# Side-chain choices in a nanobody against a membrane-anchored ubiquitin-fold protein

The target is a membrane-anchored ubiquitin-fold protein from vascular plants: MAAAGQELLELKFRLSDGSDIGPYKYAPATTIATLKESIIAQWPQEKENGPKSVNDMKLINAGKVLENNKTLSESRVPVGELPGGVITMHVVVRPPSTDKGGEKHPSDSSKHNKCSCSIL

The starting binder is a nanobody: QVQLVESGGGSVQAGGSLRLSCAASGYTSSLKFMGWFRQAPGKEREGVAALITSAGLTYYADSVKGRFTVSLDNAKNTVYLQMNSLKPEDTALYYCAASSEVIRFYRWSEDDDYWGQGTQVTVSA

The predicted pose of the binder on its target:
Amino acid sequence: MAAAGQELLELKFRLSDGSDIGPYKYAPATTIATLKESIIAQWPQEKENGPKSVNDMKLINAGKVLENNKTLSESRVPVGELPGGVITMHVVVRPPSTDKGGEKHPSDSSKHNKCSCSIL
Amino acid sequence: QVQLVESGGGSVQAGGSLRLSCAASGYTSSLKFMGWFRQAPGKEREGVAALITSAGLTYYADSVKGRFTVSLDNAKNTVYLQMNSLKPEDTALYYCAASSEVIRFYRWSEDDDYWGQGTQVTVSA
Repeated sequence: MAAAGQELLELKFRLSDGSDIGPYKYAPATTIATLKESIIAQWPQEKENGPKSVNDMKLINAGKVLENNKTLSESRVPVGELPGGVITMHVVVRPPSTDKGGEKHPSDSSKHNKCSCSIL
Repeated sequence: QVQLVESGGGSVQAGGSLRLSCAASGYTSSLKFMGWFRQAPGKEREGVAALITSAGLTYYADSVKGRFTVSLDNAKNTVYLQMNSLKPEDTALYYCAASSEVIRFYRWSEDDDYWGQGTQVTVSA
């Protein structure tokens, strides 16, 4: 039986507010794009403004921005100081992208039923 | 266009097992996130298990962790749900779903998703 003896990389993703996603284990062959998809899938339910796509975030490891089409192995993500050590990557989420292009959301004044708890 | 066809539902006693299958056809190369949802009578639809198709990374609802396993056969474009140690509360209509994007497991969006017709799973005490 071929053993999957290659060690998984345990990664933790630090968000800009200092909170973390993970840690979770990933194969070294995992591409950076797939890693970003994993972050999207795991984005905390209570947080707003999560990334909508891979293109909405950068992953930074050891001061370097990781490239989507490379694997963790090709990006030379180290195993850490010890086998099984948790590697922390930083996530930078791009601001919402549509502010300057003009809103394509035709605003009809009647649809603004404001939810307001201040109305008595 | 993608079509999803579920099979493998049925009736089983508590403690039993079932394996659900979802065969995908059409333009399946675009699918990035596939999974299973369920809806019990009188309840809202809830996510059960999902996977990222390119890497086999899997996600489970807490209520099924350790009992259910989602997997994908790329050659057949078929996603499976192995359901073990079934309980009466697992009784529901189980739907296969797929998306061309990886989206939040906890906030699955229906806007760009494909859904099957559902297969009934009934677990008797």

Numbering runs sequentially along each chain, without an antibody scheme. The site centres on a target helix carrying Glu37, Ser38, Ala41 and Gln42, flanked by Tyr26 on a strand and a loop beginning at Trp43. The binder's CDR1 loop meets the helix, CDR2 spans helix and strand, and CDR3 spans helix and loop.

All structures and outcomes here are predictions from a structural model, plausible but untested by experiment.

## 1. Serine 100 to threonine

Changing the binder's serine 100 to threonine leaves the prediction about level, so the starting design remains the running best. Neither side chain holds a steady contact with the target from this CDR3 position, and the extra methyl group seems to matter little.

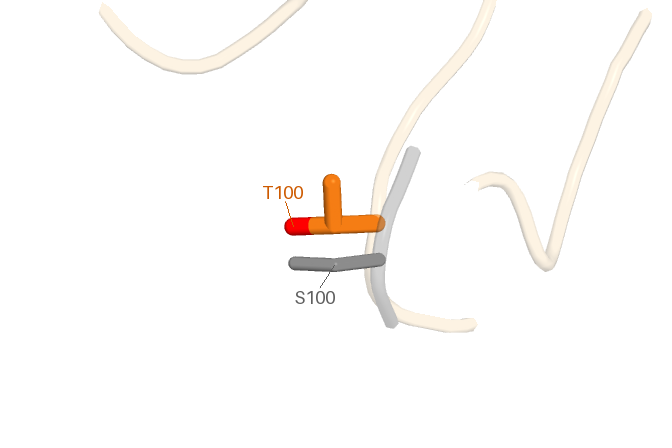
Serine 100 to threonine, with the old side chain gray and the new orange; target residues, blue in close-ups, are too distant to appear here. The close-ups each come from a single predicted structure, whose polar contacts are dashed; the text follows the consensus of the predictions, so the two can differ.

## 2. Phenylalanine 105 to isoleucine

Changing phenylalanine 105 to isoleucine puts the variant behind in the prediction. Phe105, in CDR3, shares a backbone-to-backbone hydrogen bond with target Ala41, whereas the variant cannot be placed reliably. Isoleucine has the same backbone groups, so its branching near the main chain, or the missing ring, may unsettle the loop.

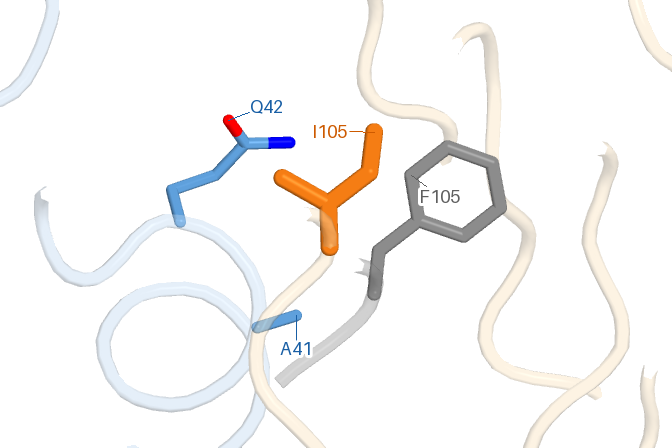
Phenylalanine 105 to isoleucine, beside target Ala41 and Gln42.

## 3. Isoleucine 103 to serine

With isoleucine 103 changed to serine, the variant comes out ahead in the prediction and becomes the running best. Both CDR3 residues only graze target Ile40 and Ala41, so contacts do not explain the gain. A small polar residue may suit a position where a hydrophobic one finds little to bury against.

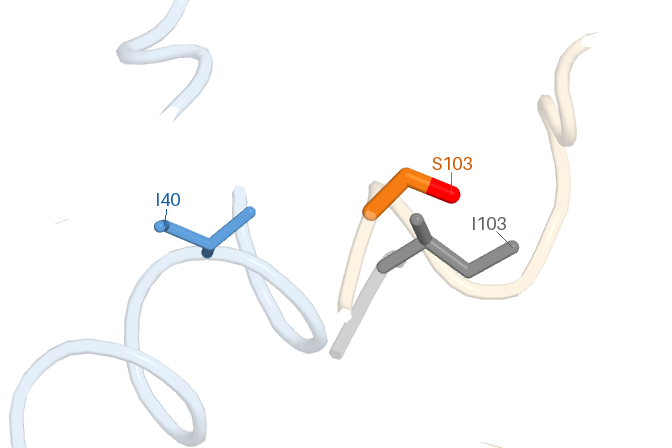
Isoleucine 103 to serine, beside target Ile40.

## 4. Tyrosine 106 to phenylalanine

The substitution of tyrosine 106 to phenylalanine makes binding less likely, by the model. Tyr106 in CDR3 rests against target Gln45, and with phenylalanine the binding arrangement becomes uncertain. Only the hydroxyl is removed, which suggests that its hydrogen-bonding ability matters beside the target loop.

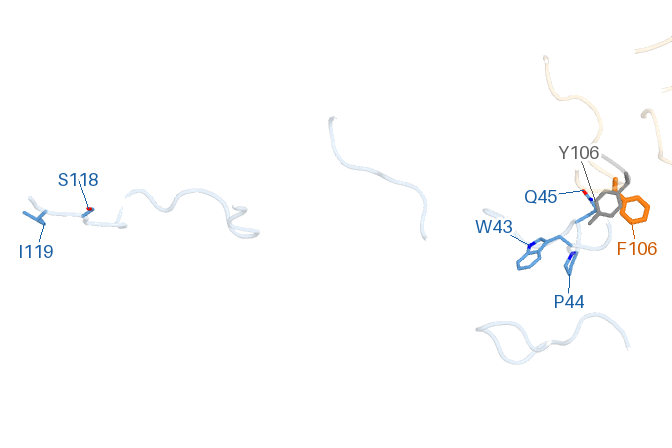
Tyrosine 106 to phenylalanine, near target Trp43, Pro44 and Gln45.

## 5. Leucine 57 to valine

Changing leucine 57 to valine leaves the design behind the running best in the prediction. Leu57 in CDR2 lies against target Tyr24 and Tyr26, while the variant has no dependable placement. Valine is also hydrophobic, but is probably too short to cover those aromatic residues.

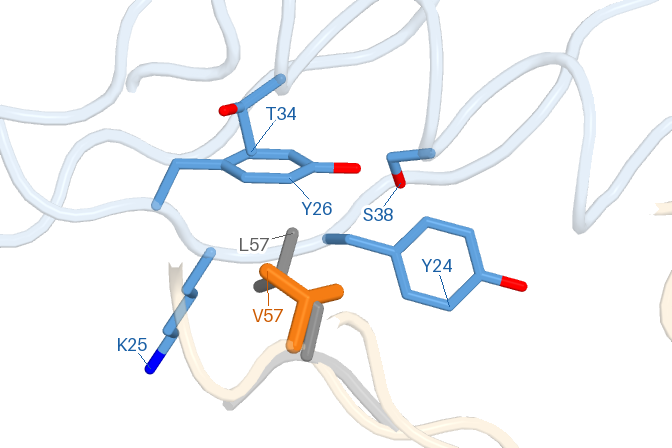
Leucine 57 to valine, near target Tyr24, Tyr26 and Ser38.

## 6. Tyrosine 106 to arginine

By the model, changing tyrosine 106 to arginine makes the nanobody less likely to bind. Packing against target Gln45 gives way to an uncertain pose. Arginine offers hydrogen bonds without an aromatic ring and phenylalanine offers the reverse, so this position may need both features.

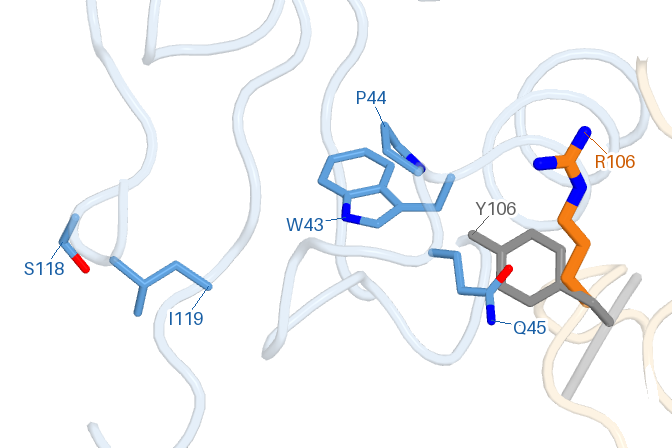
Tyrosine 106 to arginine, near target Trp43, Pro44 and Gln45.

## 7. Valine 102 to lysine

The variant changing valine 102 to lysine falls far behind in the prediction. Val102 in CDR3 sits against Glu37 and Ala41 on the target helix, and the lysine variant finds no convincing fit. Although Glu37 offers an opposite charge, a long, charged side chain probably cannot settle into a space suited to compact valine.

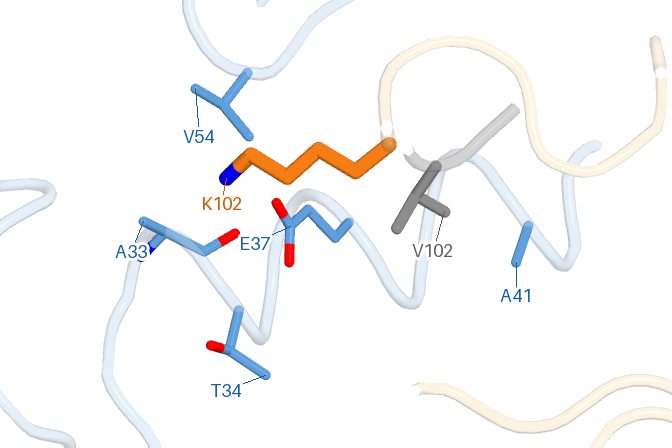
Valine 102 to lysine, laid onto the earlier pose near target Thr34, Glu37 and Ala41.

## 8. Arginine 104 to glutamate

Changing arginine 104 to glutamate makes binding far less likely, by the model. Arg104 in CDR3 lies against target Trp43 and hydrogen-bonds to the backbone of target Lys47; the variant cannot be positioned with confidence. Glutamate is shorter, oppositely charged and unable to donate a side-chain hydrogen bond, so it plausibly serves neither role.

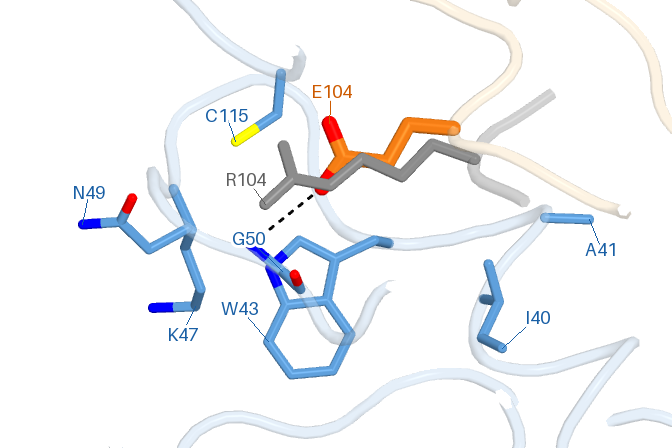
Arginine 104 to glutamate, near target Trp43, Lys47 and Asn49.

## 9. Aspartate 113 to isoleucine

Changing aspartate 113 to isoleucine moves the design ahead in the prediction, and Ile113 joins Ser103 in the running best. This CDR3 position has no stable target contact before or after. The benefit may be indirect, perhaps through the loop's shape.

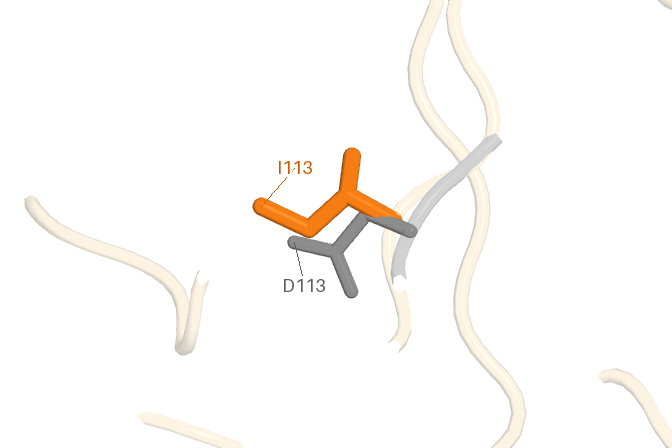
Aspartate 113 to isoleucine, with the old binder laid onto the new pose and no target residue close enough to draw.

## 10. Leucine 57 to valine

On the updated running best, leucine 57 to valine comes out far behind in the prediction. Leucine here contacts target Tyr26, and valine again leaves the placement unresolved. Lost reach toward the strand remains the likely cause.

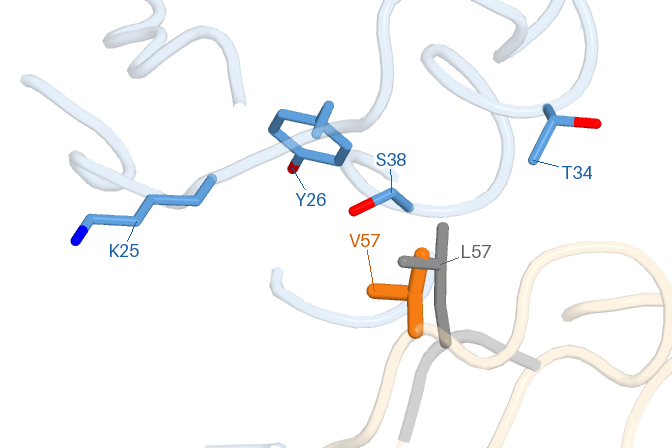
Leucine 57 to valine, near target Tyr26, Thr34 and Ser38.

## 11. Aspartate 111 to glycine

With aspartate 111 changed to glycine, the design is more likely to bind, by the model, and becomes the running best. Neither residue steadily touches the target, but the pose shifts: binder Glu110 gains packing against target Lys52, while binder Lys32 loses its salt bridge to target Glu37. Glycine's backbone freedom may let CDR3 settle differently.

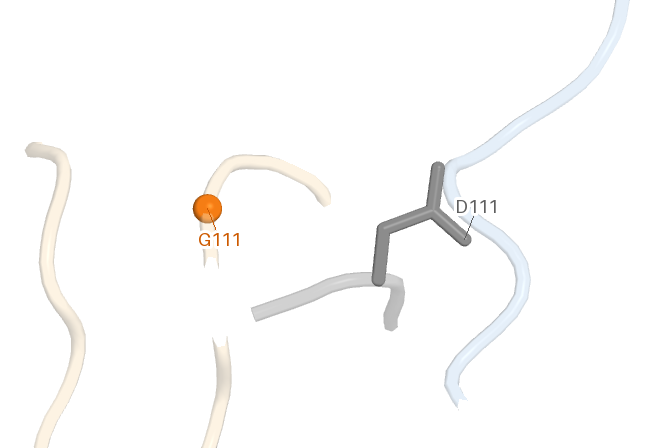
Aspartate 111 to glycine, with the old binder laid onto the new pose and no target residue within drawing range.

## 12. Leucine 57 to valine

In the design carrying Gly111, changing leucine 57 to valine makes binding far less likely, by the model. Leucine packs against target Tyr26, whereas valine merely brushes target Tyr26 and Ser38. This supports the inference that one carbon less leaves the side chain short of its partner.

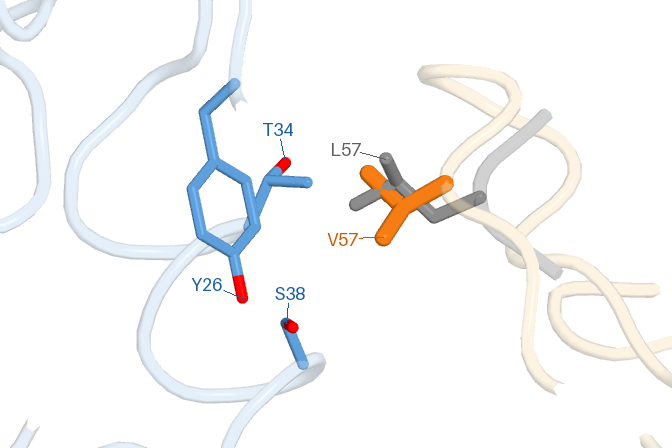
Leucine 57 to valine, beside target Tyr26, Thr34 and Ser38.

## 13. Serine 99 to isoleucine

Changing serine 99 to isoleucine drops the variant far behind in the prediction. Ser99 has no lasting target contact, yet the variant loses a reliable pose, so direct contacts offer no explanation. A bulky residue at the base of CDR3 may disturb how the loop folds.

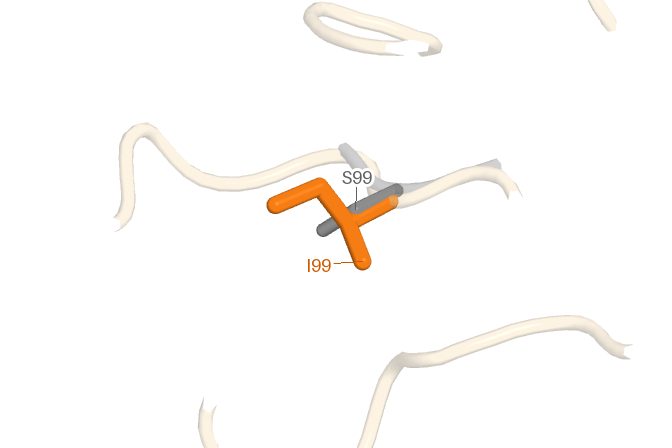
Serine 99 to isoleucine, laid onto the earlier pose, with no target residue near enough to show.

## 14. Glutamate 101 to lysine

The prediction hardly moves on changing glutamate 101 to lysine, and the running best keeps glutamate. Neither CDR3 residue engages the target steadily. The tolerated charge reversal suggests that the gains at positions 111 and 113 reflect more than reduced negative charge.

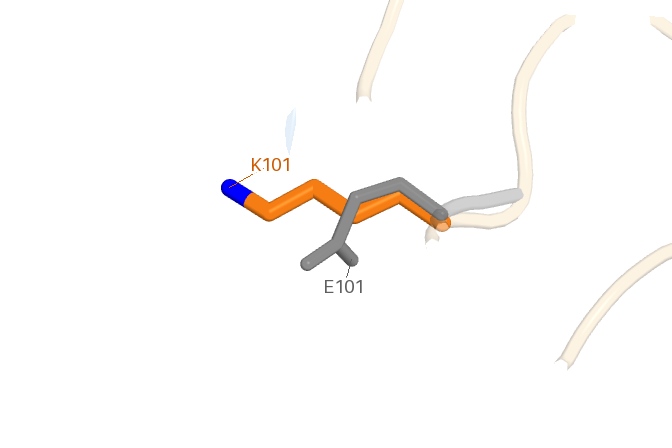
Glutamate 101 to lysine, with no target residue close enough to draw.

## 15. Serine 103 to leucine

Changing serine 103 to leucine puts the design behind in the prediction, so serine stays. Both residues only skim target Ile40 and Ala41. Elsewhere, binder Arg107 gains a hydrogen bond to the backbone of target Gln45, and binder Tyr59 loses its packing against target Ser38. Since isoleucine also trails serine, hydrophobic bulk seems unhelpful here.

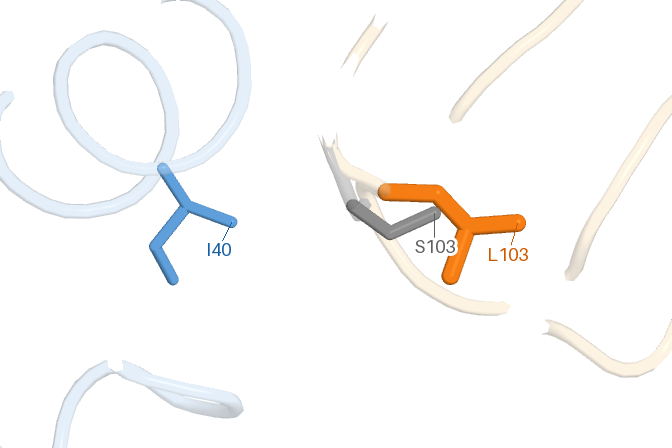
Serine 103 to leucine, beside target Ile40.

## 16. Tyrosine 59 to tryptophan

With tyrosine 59 changed to tryptophan, the nanobody is far less likely to bind, by the model. Tyr59 in CDR2 hydrogen-bonds to target Ser38 and packs against Ser38, Ala41 and Gln42; tryptophan keeps no steady contact.

The pose shifts, separating binder Leu57 from target Tyr26 and binder Glu110 from target Lys52, and breaking the hydrogen bond from binder Arg104 to target Lys47. New packing of binder Leu57 and Phe105 against the helix does not compensate. The larger ring, lacking the hydroxyl, probably cannot reproduce tyrosine's fit.

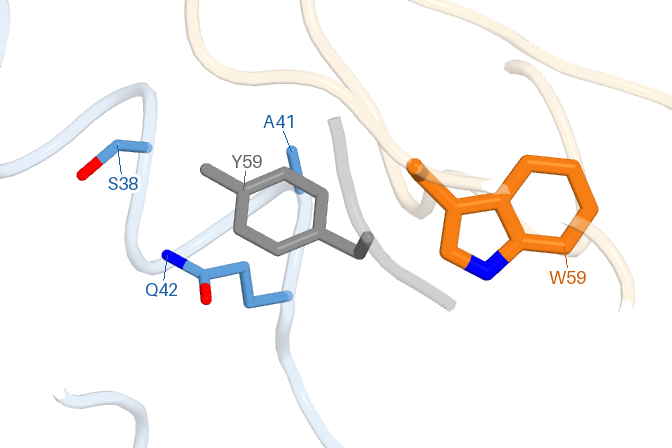
Tyrosine 59 to tryptophan, beside target Ser38, Ala41 and Gln42.

## The final design and the target's preferences

The overall best design carries isoleucine 103 to serine, aspartate 111 to glycine and aspartate 113 to isoleucine. It comes out far ahead of the start in the prediction, with moderate confidence in the modelled interface.

Its sequence is: QVQLVESGGGSVQAGGSLRLSCAASGYTSSLKFMGWFRQAPGKEREGVAALITSAGLTYYADSVKGRFTVSLDNAKNTVYLQMNSLKPEDTALYYCAASSEVSRFYRWSEGDIYWGQGTQVTVSA

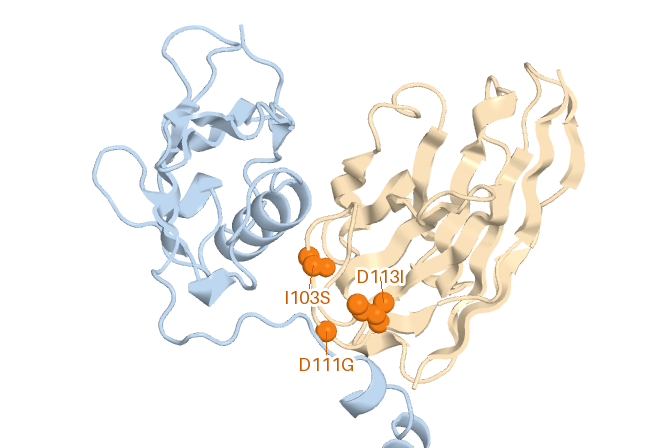
The final complex, with the target pale blue, the binder pale orange and side chains that differ from the start as orange spheres.

Against the target helix, the predictions favor tyrosine at binder position 59, for packing and a hydrogen bond, and compact, nonpolar valine at 102. They prefer phenylalanine at 105, whose backbone bonds to target Ala41. Binder Phe33 and Ile52 also touch the helix, but their alternatives are untested.

At the strand, they favor leucine at 57, long enough to reach target Tyr26. At the target loop, they favor arginine at 104 and tyrosine at 106, each combining packing with hydrogen bonds to the target backbone. In the final design, Tyr106 does both along target Trp43, Pro44 and Gln45.

The predicted gains come from CDR3 positions with little or no target contact: small, polar serine at 103, glycine at 111 and isoleucine at 113. The predictions argue against shortening position 57, enlarging 59, placing lysine at 102, reversing the charge at 104, removing the ring or hydroxyl at 106, and adding hydrophobic bulk at 99 or 103.